# Side-chain changes in a minibinder against molybdopterin synthase

The target was the catalytic subunit of an archaeal molybdopterin synthase.

Target sequence: MGDVPHAGVYEKDSLDLRKVFSQVLDFVSDGRTGAVAFFVGVVKSSGSAGKDVEVLEMESYVEHANQAIERICDEVVAEYGLNYAGVWHLVGRFGLGEAVVLVAVCGRGRKEVLAALPVIVERYKREPALFKKEVYIDGTHQWIEGA

Starting binder sequence: SPEKEEALKMYRDGRAWLTDKIAFLKEIEKDEVAKGEPEAQIQKVRNFITRFTQFLADLTAKYKATKAQ

All structures and binding effects described here were predicted by computation, not measured.

## Step 1: K21→E and F48→N

In the starting design, the first template, binder K21 lay against target F131 and formed a salt bridge with E145. Binder F48 touched target S60, Y61 and F131. With K21→E and F48→N, predicted affinity was far lower, and no reliable bound structure emerged. Charge repulsion and lost aromatic packing were both plausible causes.

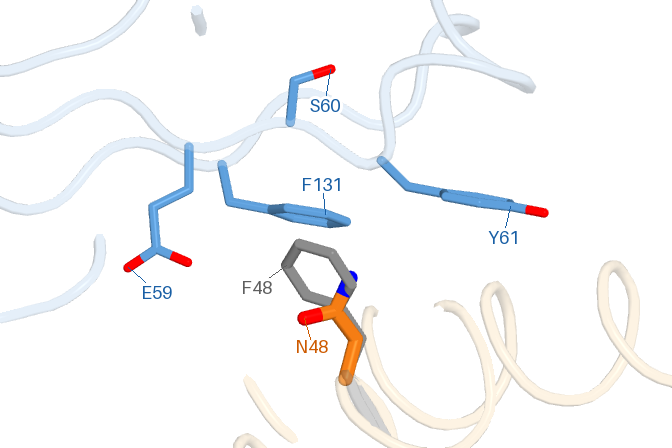
F48→N overlaid on the template's pose, with the old side chain gray, the new one orange, and target E59, S60, Y61 and F131 blue. The close-ups each come from a single predicted structure, whose polar contacts are dashed; the text goes by what most predictions agree on, which may be fewer bonds.

## Step 2: D13→T and F24→N

D13→T changed a binder residue that grazed target Q142, and F24→N one that rested on target A129 and F131. The variant was predicted to bind much more weakly. Its placement was uncertain, perhaps because a small amide could not replace the ring's nonpolar surface.

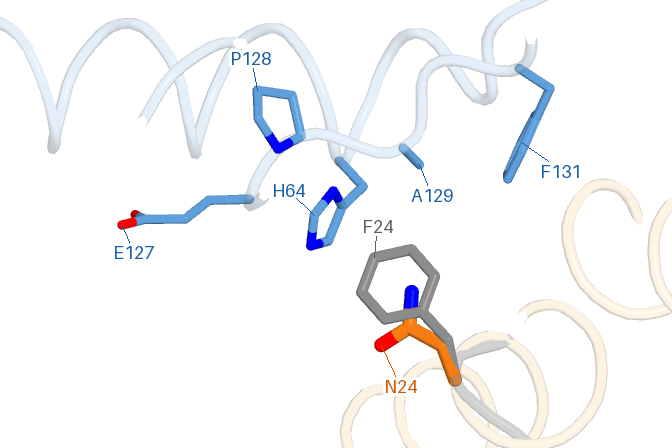
F24→N on the template's pose, near target H64, E127, P128, A129 and F131.

## Step 3: K21→R and F52→K

K21→R kept the binder's positive charge beside target E145, while F52→K replaced a ring touching target F131 and W143. Predicted affinity was much lower, with no dependable model of the complex. Placing a charge against aromatic residues seemed the likelier cause, although neither change was tested alone.

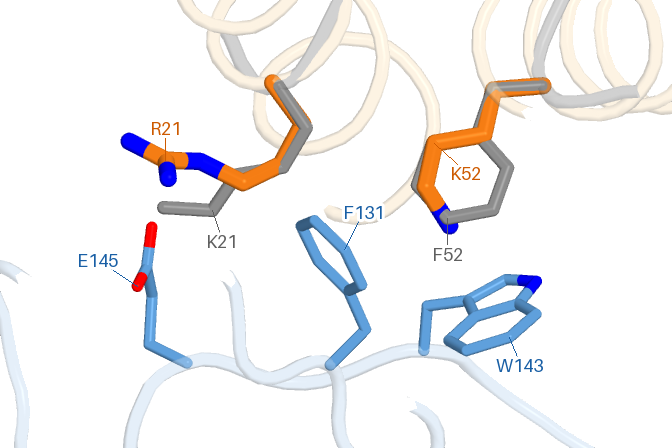
K21→R and F52→K on the template's pose, with target F131, W143 and E145.

## Step 4: M10→N and F52→I

Binder M10, which touched target A49, became asparagine, and F52, against target F131 and W143, became isoleucine. Far weaker binding was predicted, and the new contacts could not be assigned. Hydrophobicity alone may have been insufficient at binder position 52.

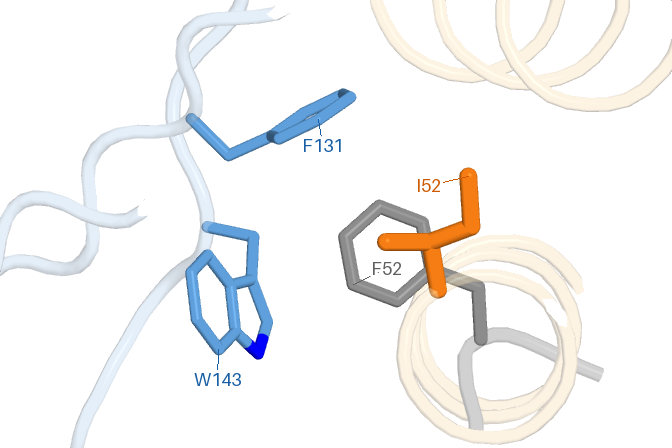
F52→I beside target F131 and W143.

## Step 5: F24→Y and E32→D

F24→Y added a hydroxyl to the binder ring lying on target A129 and F131. E32→D shortened a side chain that touched and hydrogen-bonded to target Y61. The pair gave far lower predicted affinity and an unresolved binding mode. A poorly accommodated hydroxyl was one possible explanation.

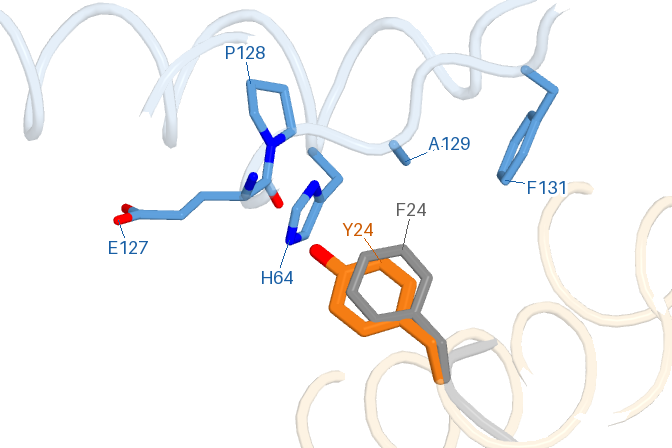
F24→Y on the template's pose, among target H64, E127, P128, A129 and F131.

## Step 6: D13→S and R51→N

Binder D13, in marginal contact with target Q142, became serine, and R51, salt-bridged to target E59, became asparagine. This design was predicted to bind far more weakly and could not be placed reliably. Asparagine, short and neutral, probably left the target carboxylate without its partner.

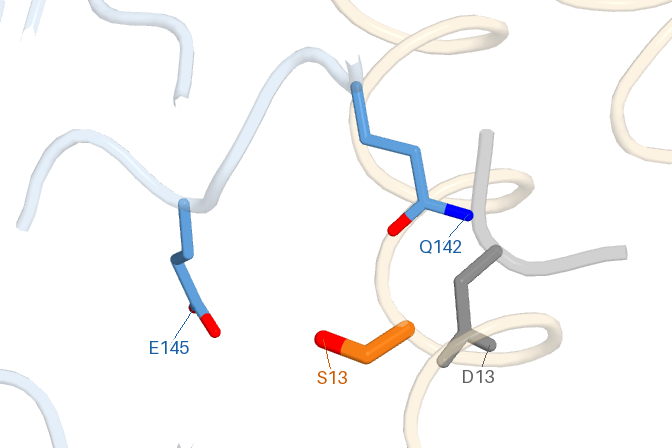
D13→S near target Q142 and E145.

## Step 7: L25→I and F52→V

L25→I and F52→V altered binder residues that both touched target F131, with F52 also reaching target W143. Predicted affinity was far lower, and the bound geometry was uncertain. Valine may have covered too little surface, and both replacements were β-branched, a shape that helices tend to disfavor.

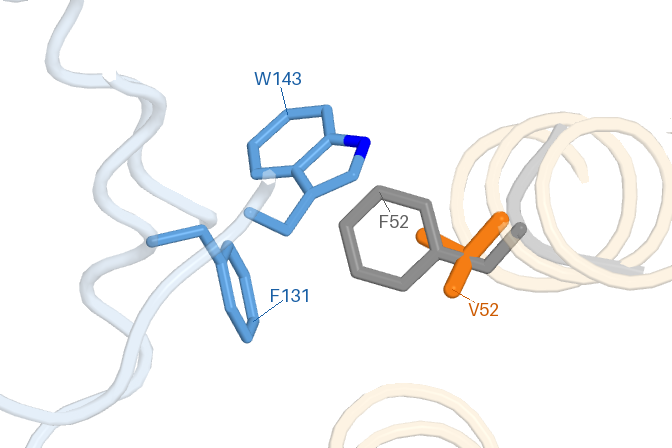
F52→V on the template's pose, facing target F131 and W143.

## Step 8: D20→A and R51→W

D20→A removed a binder carboxylate close to the like-charged target E145, and R51→W replaced the partner of target E59. The prediction was for much weaker binding, without a trustworthy structure. Any relief of repulsion was perhaps outweighed by the lost salt bridge or the indole's bulk.

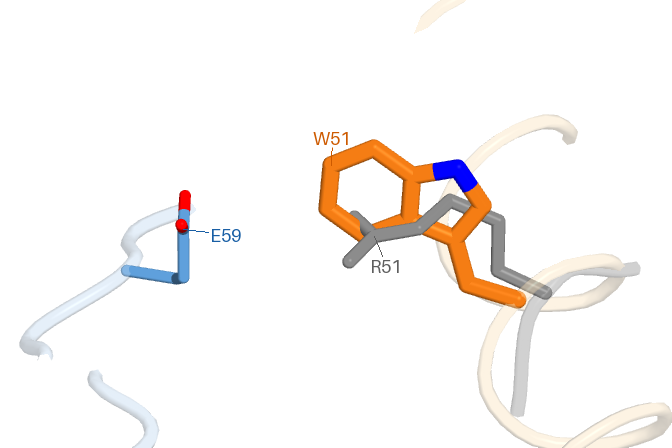
R51→W beside target E59.

## Step 9: E37→K and K44→S

E37→K reversed the charge of a binder loop residue that had no consistent target contact. K44→S shortened a second-helix residue that touched target Y61 and formed a salt bridge with E63. The variant was predicted to bind much more tightly and became the template.

Binder S44 still touched target Y61, and binder K37 brushed target Q67. The salt bridge was gone, as was the packing of binder Q41 against target Y61. These contacts did not explain the gain, and neither change could be credited alone.

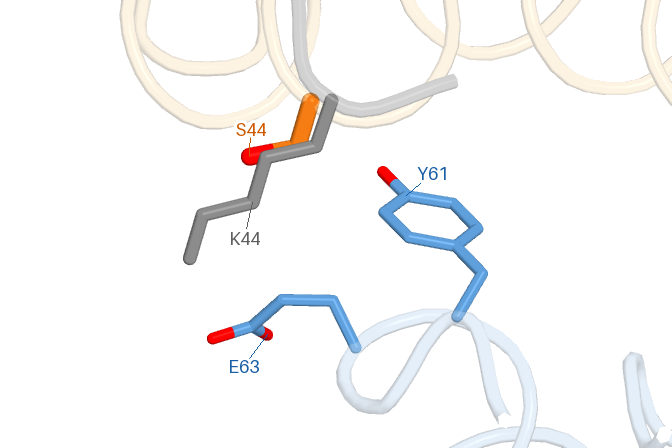
K44→S with target Y61 and E63.

## Step 10: F24→T and Q41→K

In the new template, binder F24 touched target H64, A129 and F131, while binder Q41 touched target E63 and made a backbone hydrogen bond with Y61. After F24→T and Q41→K, predicted affinity was much lower and no clear pose emerged. Threonine may have been too small to stand in for the ring.

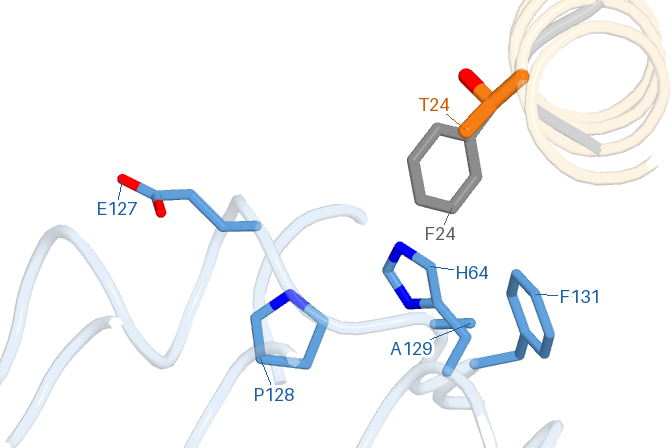
F24→T on the template's pose, near target H64, E127, P128, A129 and F131.

## Step 11: M10→R and K21→W

Binder M10 now lay against target K51 and Q142, with a backbone hydrogen bond to the latter, and binder K21 still engaged target F131 and E145. With M10→R and K21→W, the design was predicted to bind far more weakly. Its contacts were uncertain, but arginine might have repelled target K51, and tryptophan could not preserve the salt bridge.

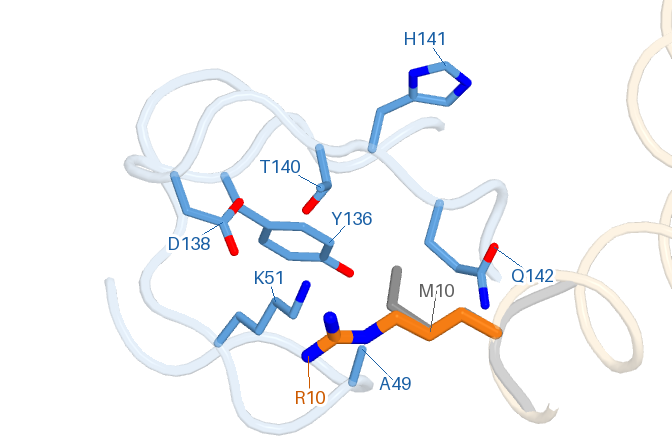
M10→R on the template's pose, with target A49, K51, Y136, D138, T140, H141 and Q142.

## Step 12: M10→Q and F48→Q

Glutamine replaced both binder M10, beside target K51 and Q142, and binder F48, against target S60, Y61 and F131. Much lower predicted affinity followed, with no credible bound arrangement. As in step 1, an amide at position 48 probably made a poor partner for the target's rings.

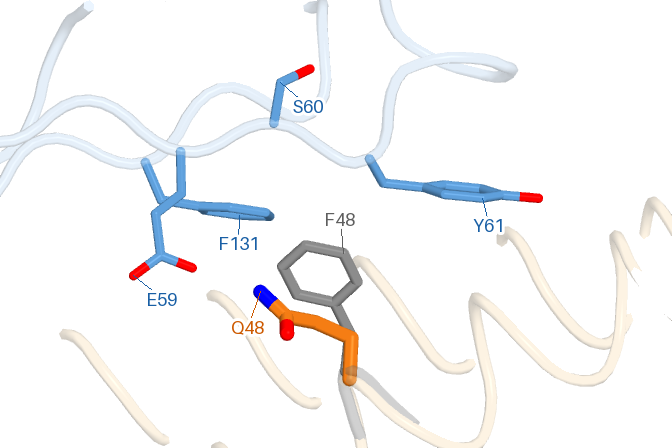
F48→Q on the template's pose, facing target E59, S60, Y61 and F131.

## Step 13: R51→K and F55→E

On the binder's second helix, R51→K exchanged the cation paired with target E59, and F55→E replaced a ring resting on target W143. Predicted affinity was higher, and both changes joined the template.

Binder K51 kept the salt bridge, and E55 hydrogen-bonded to target W143. Binder W17 regained a hydrogen bond to the backbone of target I144, seen in the starting design, while F24 lost contact with target F131. Pairing a carboxylate with the indole NH may have helped, but its effect was not isolated.

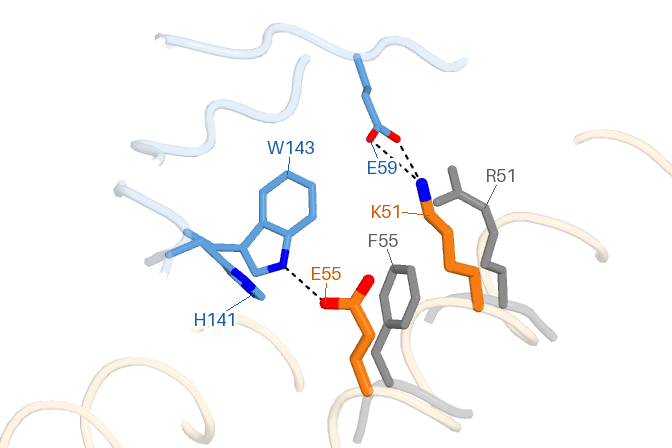
R51→K and F55→E with target E59, H141 and W143.

## Step 14: F24→M and E32→D

F24→M replaced the binder ring touching target H64 and A129, and E32→D shortened a partner of target Y61. This variant was predicted to bind more weakly, so the template stood.

Binder M24 touched target A129 but not H64, whereas D32 kept both its packing and its hydrogen bond with target Y61. Binder F48 gained contact with target E59, and binder E55 a hydrogen bond to target H141. The lost histidine contact may have outweighed these additions.

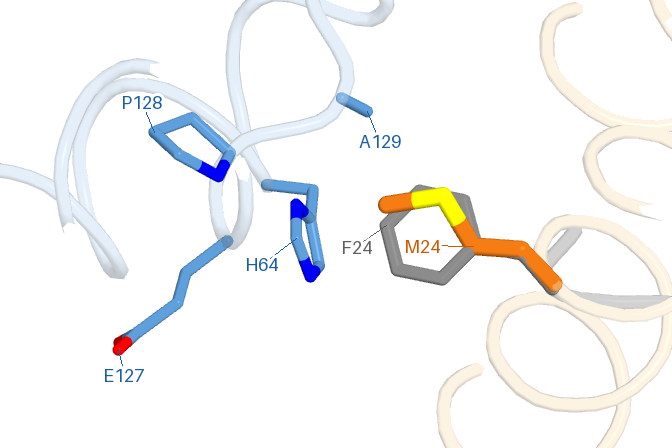
F24→M beside target H64, E127, P128 and A129.

## Step 15: L18→E and F52→W

L18→E put a charge where the binder skimmed target W143, and F52→W enlarged the ring against target F131 and W143. Predicted affinity was far lower.

Both new residues kept those contacts, but binder W17 lost its packing against target F131 and its hydrogen bond to I144. Binder D20 also no longer lay close to target E145. The larger ring, or the new charge, may have unseated this part of the first helix.

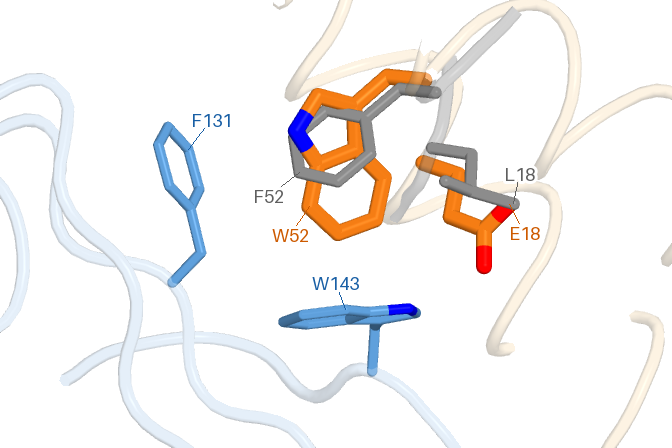
L18→E and F52→W with target F131 and W143.

## Step 16: I28→F and F48→Y

Binder I28, touching target Y61 and H64, became phenylalanine, and binder F48, against target S60, Y61 and F131, became tyrosine. The design was predicted to bind much more weakly.

Both positions retained their partners, and binder Y48 added hydrogen bonds to target E59 and the S60 backbone. The contacts therefore left the loss unexplained, though crowding or the cost of desolvating the hydroxyl was possible.

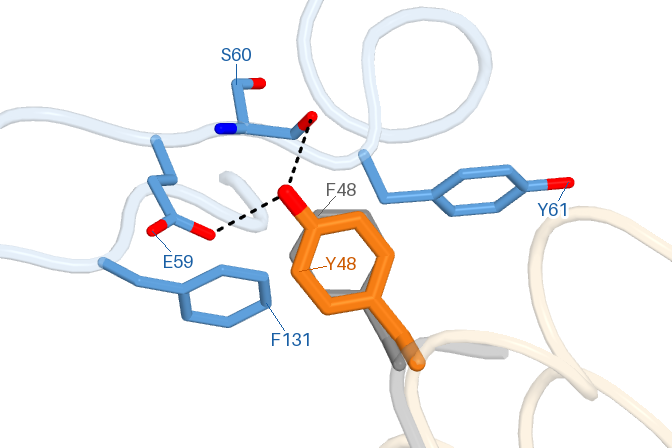
F48→Y among target E59, S60, Y61 and F131.

## Step 17: I28→F and E55→Y

I28→F, at the binder's contact with target Y61 and H64, was combined with E55→Y, which replaced the hydrogen-bond partner of target W143. Predicted affinity was much lower, and the complex could not be modelled with confidence. The recurrence of I28→F suggested limited room there, without excluding a cost from losing the carboxylate.

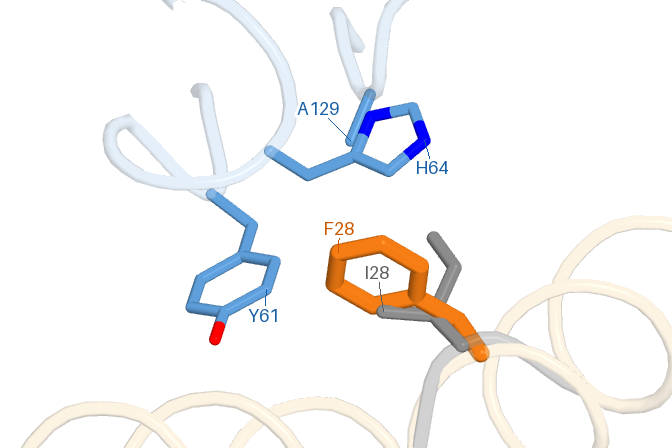
I28→F on the template's pose, near target Y61, H64 and A129.

## The final design and the target's preferences

The best design was the template from step 13, carrying E37→K, K44→S, R51→K and F55→E. It was predicted to bind far more tightly than the start, through a confidently modelled interface.

Final binder sequence: SPEKEEALKMYRDGRAWLTDKIAFLKEIEKDEVAKGKPEAQIQSVRNFITKFTQELADLTAKYKATKAQ

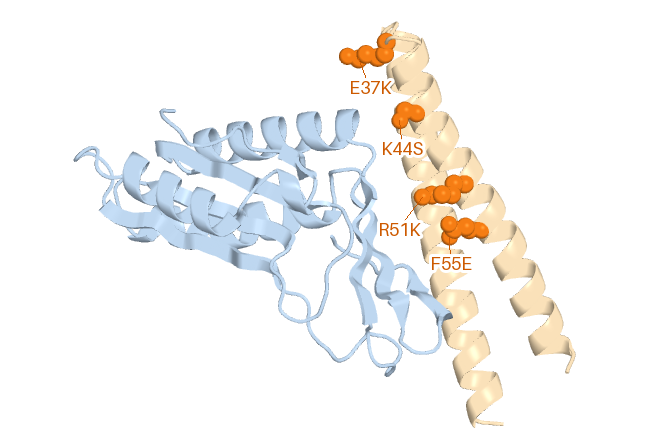
The final complex, with the target pale blue, the binder pale orange and the side chains that differ from the start as orange spheres.

The predictions favored a largely nonpolar face over target Y61, F131 and W143, supplied by binder W17, L25, I28, V45, F48 and F52, with F24 covering target H64 and A129. Around it lay polar pairs: binder K21 and K51 with target E145 and E59, and binder E32 and E55 with target Y61 and W143, respectively. Serine at binder position 44 was favored together with lysine at 37.

Because changes always came in pairs, preferences at single positions remained inferences. The predictions favored keeping phenylalanine at binder positions 24, 48 and 52, where even aromatic replacements accompanied losses. They also argued against removing the positive charge at 51, enlarging I28, or replacing M10 or K21.